Researcher: The target is a helix-turn-helix domain-containing protein from Lachnospiraceae, with this sequence: MPQTSHPISSDQEHAVLTVLSVADVAEYLCVGKNRVYELLNTGKLKGFRIGVAWKISQVALEAYILDASKL

The starting binder is an antibody Fv: VH: EVQLVQSGAEVKKPGESLRISCKGSGYDDDDDYFEWVRQMPGKGLEWMGDILLIAGITNYSPSFQGHVTISADKSISTAYLQWSSLKASDTAMYYCARIETDKDSGMQYWGQGTLVTVSS VL: DIVMTQTPLSLPVTPGEPASISCKSSQSLLHKIFNINLLTWYLQKPGQSPQLLIYWGSNRDSGVPDRFSGSGSGTDFTLKISRVEAEDVGVYYCQNSLEGTFTFGQGTKLEIK

Predicted complex (target, then binder):
Amino acid sequence: MPQTSHPISSDQEHAVLTVLSVADVAEYLCVGKNRVYELLNTGKLKGFRIGVAWKISQVALEAYILDASKL
Amino acid sequence: EVQLVQSGAEVKKPGESLRISCKGSGYDDDDDYFEWVRQMPGKGLEWMGDILLIAGITNYSPSFQGHVTISADKSISTAYLQWSSLKASDTAMYYCARIETDKDSGMQYWGQGTLVTVSS
Amino acid sequence: DIVMTQTPLSLPVTPGEPASISCKSSQSLLHKIFNINLLTWYLQKPGQSPQLLIYWGSNRDSGVPDRFSGSGSGTDFTLKISRVEAEDVGVYYCQNSLEGTFTFGQGTKLEIK
């Protein structure tokens, strides 16, 4: 799991979901961005879109890692 | 400066194949989408589909799925739109456009258009 | 499919007067997590490629004059031109980008009368 060294501020009263970009996931998994896009396109990594931009919840990344590790 | 340069106008007959191109330059990032937009004579804009060059991933409008092929050669920053068998109803202006993935601010850059005329 | 409906389809305007164009979508374009309306406005001047005017419902693209403004949320959006100039003639399109696909409105032709 990526851990930010600077968690999102708690000034908001609502729960804040940790949301990652393609670049964040690529850095975390030590792979190229093209590989992350392939994972999103095939559905192996769950994500959602704002227009064309992909966003990935931390929970979805954790689920991918568990599944890929056959756990 | 960002530029999208499209291939020249085409005059074809029904049943012929065609590939038109859109070459991008003037930017460093290659994980943006290249969009294809059709404009039939006297009509409005229609999104056909796109391609993410870095991964070669395509998305098609349902209206165009199976009717055209979108492809790319990322080594030369070029996207392609291809028909295997043209119809007279394919007569239109075809634009390419670019969307930056990190800003999601819409189709900010447009090519000059490629006029395709299909007549018997 | 999301249907984008523009009104009016033709808009004759006297130079210096305001203009207003409506765009309605068949579904809400508001992304609740980021509070962003996935609605874009374009202008296609005669003989030219389209150009981006407004993104996210109300944000002007770089270089777009401040006489252009976008407003609205959810399903109802408006593009306003506070004082129409001769260079503003052309066809205006709204567009949704919900779920990474795109649908354009029919276009509104703005003309000098």

How does it sit on the target?

Modeller: All structures and outcomes here are computed, and none is measured. Numbering is sequential along each chain, with HC and LC marking the binder's heavy and light chains.

HC CDR1 and CDR2 cover a target helix bearing Lys33, Asn34, Tyr37 and Asn41, where HC Asp31 forms a salt bridge to Lys33 and a hydrogen bond to Tyr37. LC CDR1 lies against the target's strand residues Phe48, Ile50 and Lys55. Both CDR3 loops meet the target's turn around Gly51 and Val52, and HC Tyr33 hydrogen-bonds to target Arg49.

Researcher: The first trial is HC T101V + LC L38M. What happens?

Modeller: The pair is predicted to bind more tightly and becomes the baseline. In HC CDR3, Thr101 only grazes the target, whereas valine, with a methyl replacing the hydroxyl, settles against target Ala53. LC Met38 keeps leucine's contact with target Ile50, and LC Leu98 gains a backbone hydrogen bond to target Gly51. Better nonpolar fit may explain it, though neither change can be credited alone.

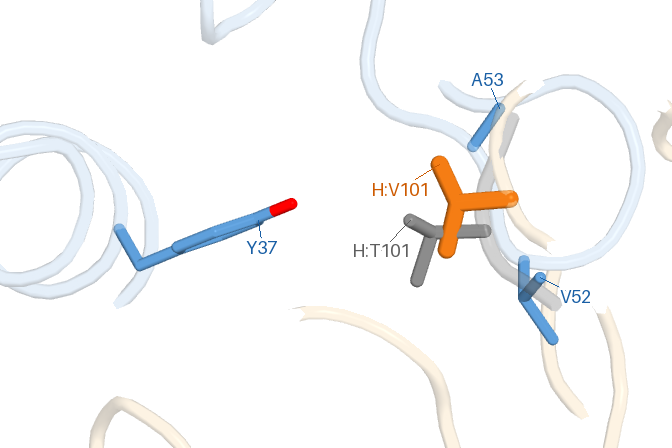
HC T101V is shown with target Tyr37, Val52 and Ala53; in close-ups the old side chain is gray, the new one orange and target residues blue. The close-ups each come from a single predicted structure, whose polar contacts are dashed; the text counts only contacts that most of the models share.

Researcher: What about HC Y33L + LC G100A?

Modeller: Computed binding goes down sharply. HC Leu33 still touches target Val52 but cannot hydrogen-bond to Arg49. In LC CDR3, Ala100 loses glycine's backbone bond to target Gly51, and LC Phe34 also leaves target Lys55. Losing the aromatic ring or glycine's backbone freedom could each be costly.

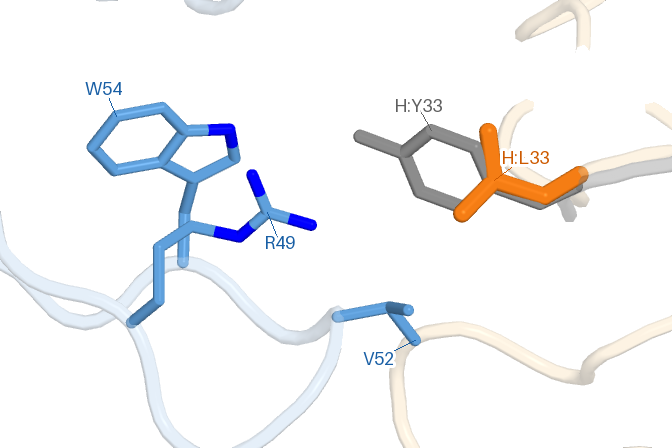
HC Y33L is shown with target Arg49, Val52 and Trp54.

Researcher: And HC I99L + LC S97D?

Modeller: That ranks lower. HC residue 99 still meets target Val52, and LC residue 97 still only skims target Gly51. The contacts don't explain the loss, although altered branching or a poorly solvated charge might.

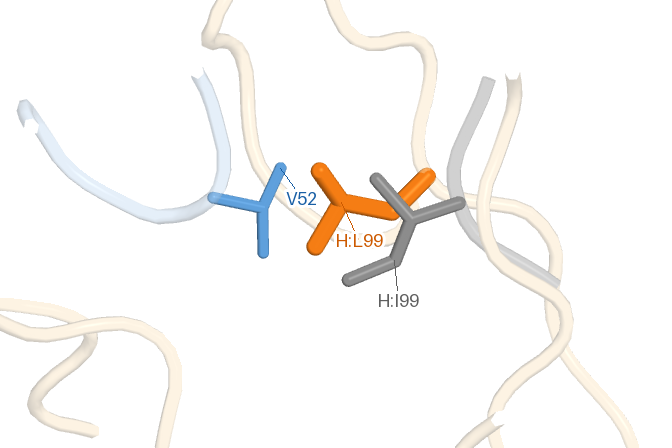
HC I99L is shown with target Val52.

Researcher: What does HC I54F do by itself?

Modeller: It brings a large predicted loss. Ile54, in CDR2, rests against target Asn34 and Tyr37, and with phenylalanine the complex can't be reliably modelled. I infer that a rigid ring fits poorly against this helix.

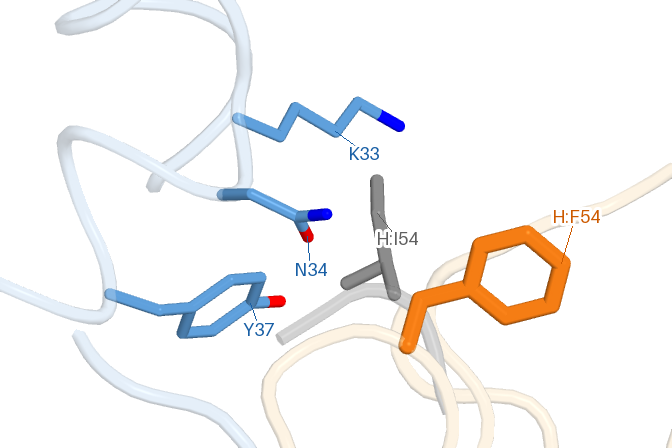
HC I54F is shown with target Lys33, Asn34 and Tyr37.

Researcher: How does LC I33V + LC G100L fare?

Modeller: It is expected to reduce affinity. The smaller LC Val33 still reaches target Phe48. LC Leu100 leans on target Arg49 but gives up the backbone bond to Gly51. Both replacements of glycine lose that bond, suggesting that the loop suits a residue with no side chain.

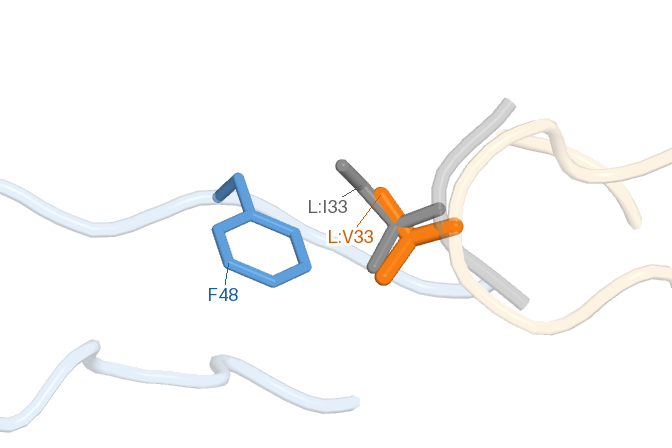
LC I33V is shown with target Phe48.

Researcher: What comes of HC Y33Q + HC I99V?

Modeller: It ranks far lower, with no dependable binding arrangement. Tyr33 and Ile99 both lie against target Val52, so removing the ring and shortening the isoleucine plausibly strips away much of its nonpolar cover.

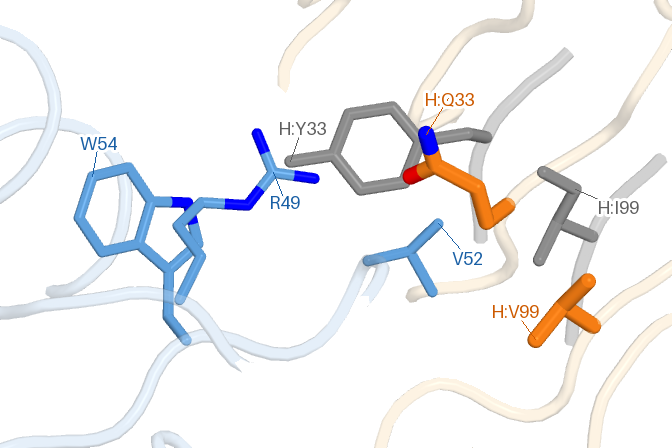
HC Y33Q + HC I99V is shown with target Arg49, Val52 and Trp54.

Researcher: Take HC I57L + LC L98I.

Modeller: This variant is predicted to bind more weakly. HC Leu57 retains target Tyr37 and Asn41, and HC Asp104 gains contact with target Ala53, but LC Ile98 loses the backbone bond to target Gly51. Branching closer to the main chain may disturb that loop.

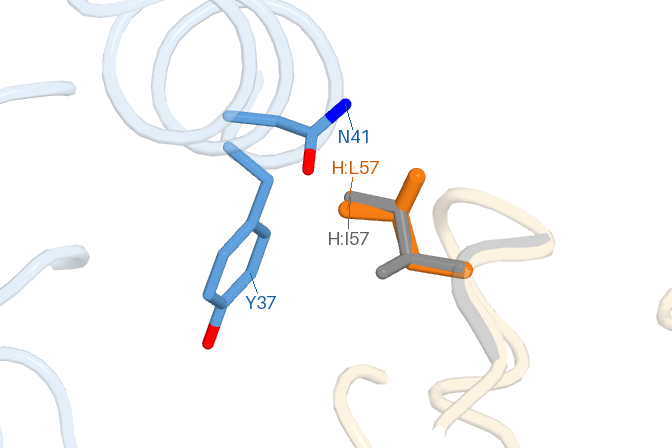
HC I57L is shown with target Tyr37 and Asn41, the old binder laid onto the new pose.

Researcher: And HC I57R + LC F34W?

Modeller: Computed binding falls steeply, and the binder's placement becomes uncertain. Arginine brings length and charge to where HC Ile57 meets target Tyr37 and Asn41. Tryptophan enlarges the LC ring lying among target Phe48, Ile50 and Lys55. Either could be a misfit.

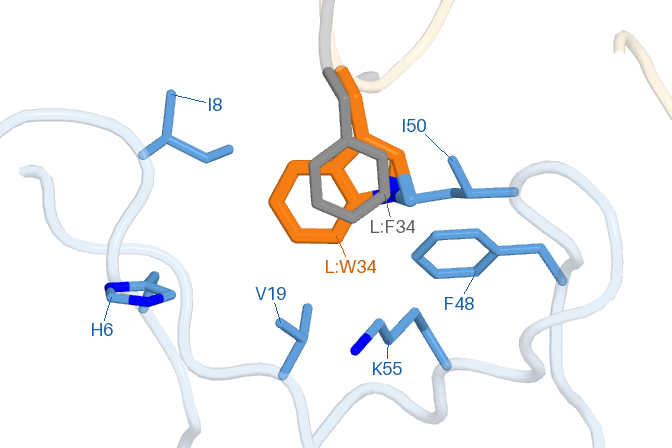
LC F34W is shown with target His6, Ile8, Val19, Phe48, Ile50 and Lys55.

Researcher: What does HC D104N do?

Modeller: It is expected to enhance affinity and joins the baseline. Asp104, in CDR3, only brushes the target's turn, while asparagine hydrogen-bonds to the backbone of target Ile50 and Val52. LC Ile36 also comes against target Ile50. The likely reason is that an amide can donate hydrogen bonds to backbone carbonyls, which a charged carboxylate cannot.

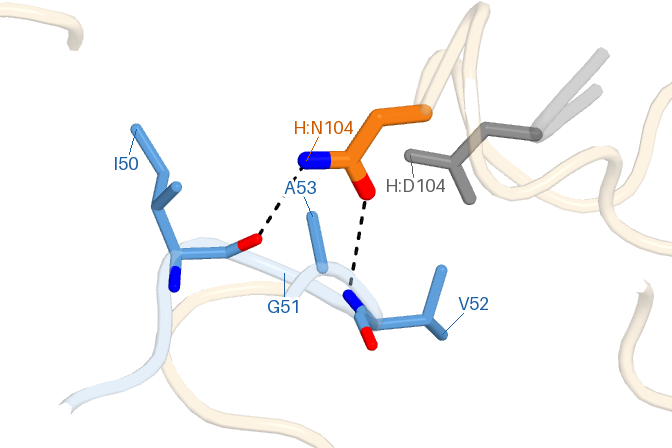
HC D104N is shown with target Ile50, Gly51, Val52 and Ala53.

Researcher: How about HC L52K + HC V101F?

Modeller: The predicted loss is large, and no credible complex emerges. HC Leu52 lies against target Tyr37, and HC Val101 against target Ala53. Lysine may bury a charge, and phenylalanine may crowd a space that suits valine.

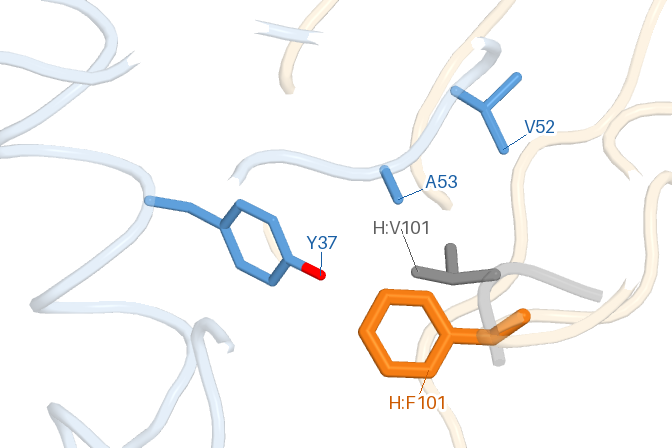
HC V101F is shown with target Tyr37, Val52 and Ala53, the variant laid onto the earlier design's pose.

Researcher: And HC I99F + LC F34M?

Modeller: Computed binding goes down. HC Phe99 still meets target Val52, while LC Met34 keeps target Phe48 and Ile50 but loses Val19 and Lys55. LC Phe102 gains contact with target Gly51, but the hydrogen bonds from HC Tyr33 and LC Gly100 disappear. Methionine seems to cover less surface, and the new ring may displace its neighbours.

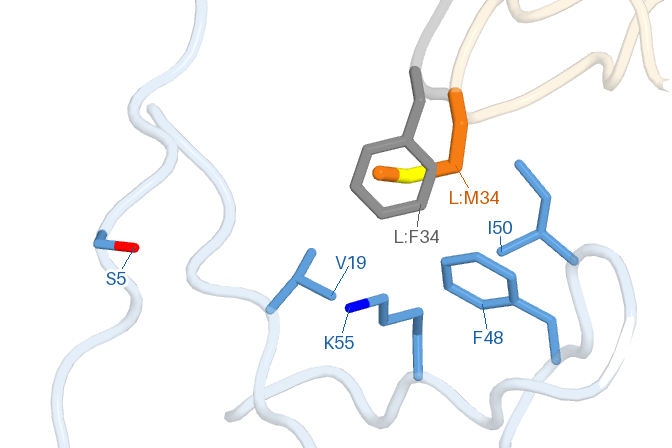
LC F34M is shown with target Ser5, Val19, Phe48, Ile50 and Lys55.

Researcher: What happens with HC Y33W + LC S97A?

Modeller: It ranks about level, so the baseline stays. HC Trp33 trades the bond to target Arg49 for one to the Val52 backbone, and touches both Val52 and Trp54. LC Ala97 remains marginal. Among other shifts, HC Ile57 reaches target Trp54 and LC Gly100 loses its backbone bond. New contacts apparently offset the losses, so an aromatic ring may matter more here than the particular bond to Arg49.

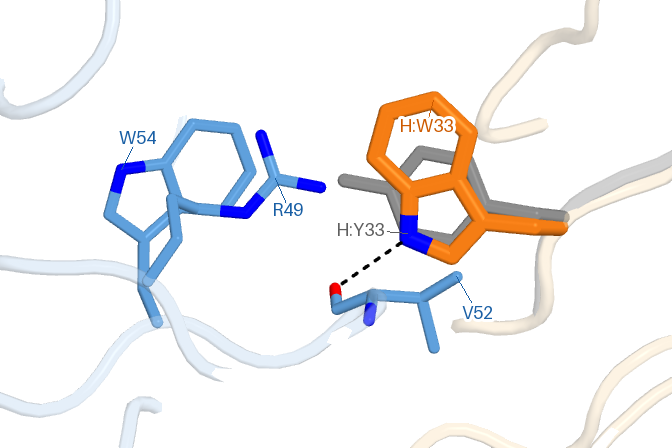
HC Y33W is shown with target Arg49, Val52 and Trp54.

Researcher: And HC T58S + LC I36L?

Modeller: Predicted binding is essentially unchanged, and neither is kept. HC residue 58 stays clear of the target, while LC residue 36 exchanges target Ile50 for Pro2, perhaps an even trade.

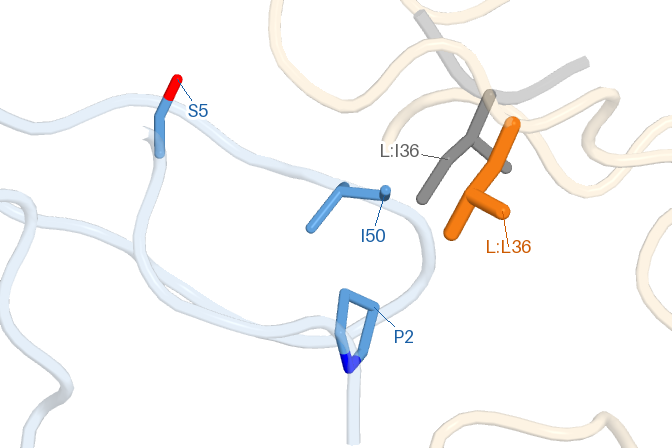
LC I36L is shown with target Pro2, Ser5 and Ile50.

Researcher: What about LC D61Y?

Modeller: Computed binding holds steady, and the change is dropped. Neither residue engages the target from this CDR2 position. Elsewhere, LC Phe34 picks up target Pro2 and HC Asp31 sits less snugly against target Lys33, with no evident net effect.

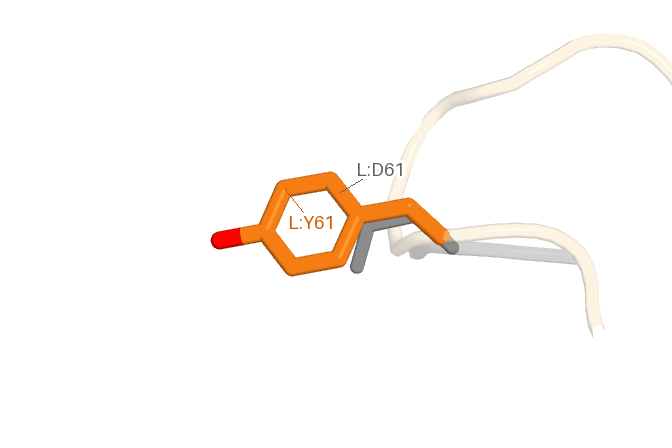
LC D61Y is shown, with no target residue near enough to draw.

Researcher: How does HC D32Y + HC I54L do?

Modeller: It is a predicted gain, and both enter the baseline. HC residue 32 makes no lasting target contact either way. HC Leu54 meets target Lys33 and Tyr37, as isoleucine does in the preceding baseline, and HC Ala55 shifts from target Asn34 to Tyr37. These contacts leave the cause unclear. Leucine may fit the helix better, or removing a charge from the aspartate-rich CDR1 may settle that loop.

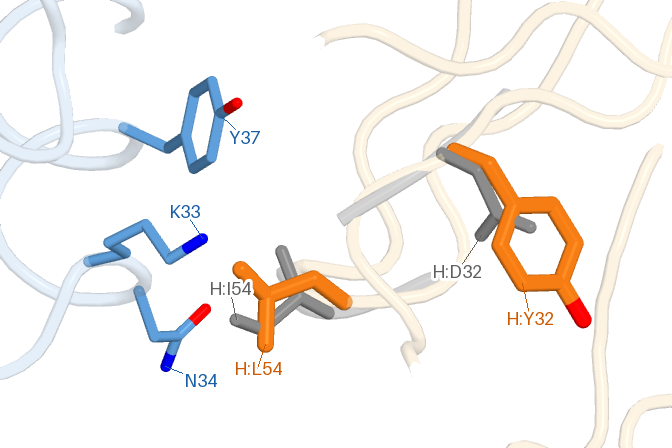
HC I54L + HC D32Y is shown with target Lys33, Asn34 and Tyr37.

Researcher: And HC N59S?

Modeller: The ranking hardly moves, so asparagine stays. This CDR2 residue only grazes target Arg49, and the shorter serine gives up a contact that probably contributes little.

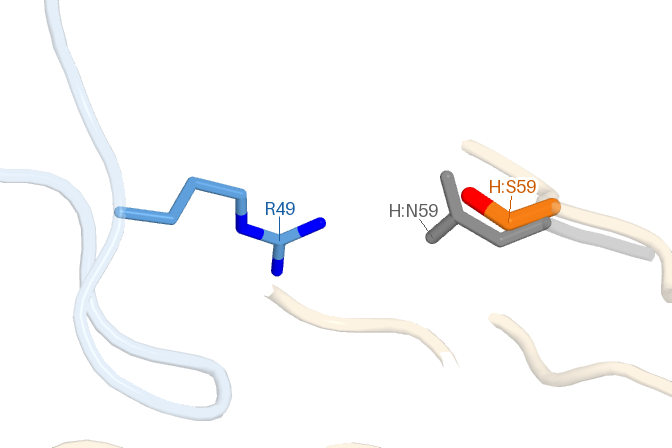
HC N59S is shown with target Arg49.

Researcher: What of HC Y33S + HC V101W?

Modeller: It is predicted to bind much more weakly, without a trustworthy docked structure. Serine removes the ring beside target Val52, and tryptophan adds bulk beside target Ala53. A gap and a clash are both plausible, echoing earlier trials at these positions.

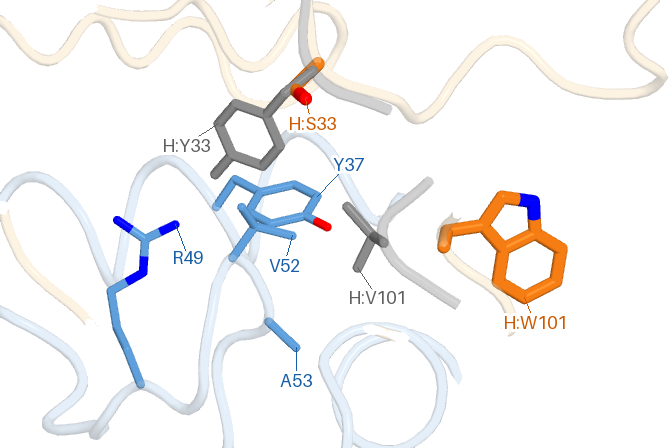
HC V101W + HC Y33S is shown with target Tyr37, Arg49, Val52 and Ala53, the variant laid onto the earlier design's pose.

Researcher: And HC E35P + LC E99V?

Modeller: That ranks far lower. HC Pro35 loses glutamate's faint contact with target Val52, while LC Val99 comes against target Arg49. HC Tyr33 and Asn104 gain contacts, but LC Gly100 loses its bond to target Gly51. Proline may distort the HC backbone, and valine removes a negative charge near the arginine.

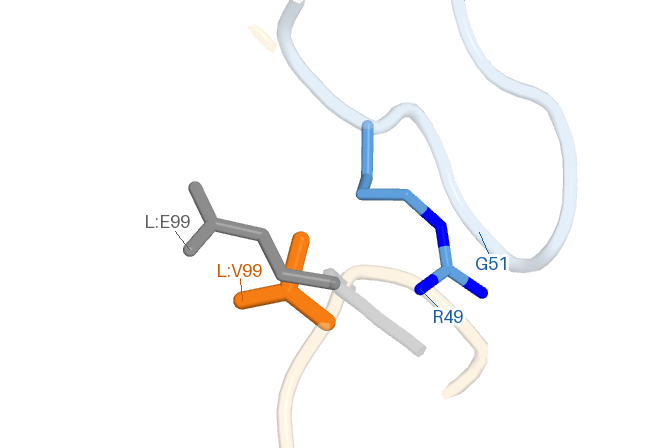
LC E99V is shown with target Arg49 and Gly51.

Researcher: Which design is best overall?

Modeller: The one carrying HC D32Y + HC I54L + HC T101V + HC D104N + LC L38M. It ranks far higher than the start, with a confidently predicted interface: VH: EVQLVQSGAEVKKPGESLRISCKGSGYDDDDYYFEWVRQMPGKGLEWMGDILLLAGITNYSPSFQGHVTISADKSISTAYLQWSSLKASDTAMYYCARIEVDKNSGMQYWGQGTLVTVSS VL: DIVMTQTPLSLPVTPGEPASISCKSSQSLLHKIFNINMLTWYLQKPGQSPQLLIYWGSNRDSGVPDRFSGSGSGTDFTLKISRVEAEDVGVYYCQNSLEGTFTFGQGTKLEIK

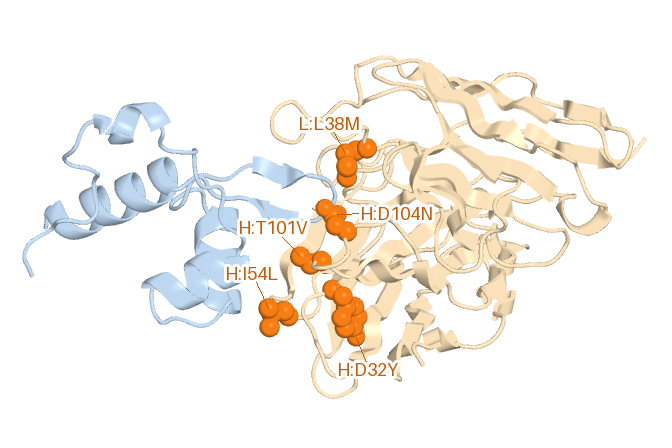
The whole final complex is shown with the target pale blue, the binder pale orange and side chains that differ from the start as orange spheres.

Researcher: So what does this target want from a binder?

Modeller: Along the target's helix, the predictions favor HC Asp31 pairing with Lys33, and aliphatic side chains at HC 52, 54 and 57 around Tyr37. At the target's turn, they favor an aromatic at HC 33, isoleucine at HC 99, a compact valine at HC 101 and an amide at HC 104, with LC Leu98 and Gly100 bonding backbone to backbone with Gly51. Over target Phe48 and Ile50, they favor LC Phe34 with nonpolar neighbours such as LC Ile33 and Met38.

They disfavor phenylalanine at HC 54. Paired changes also caution, less certainly, against large rings at HC 101, positive charges at HC 52 or 57, losing the ring at HC 33, proline at HC 35 and replacing LC Gly100.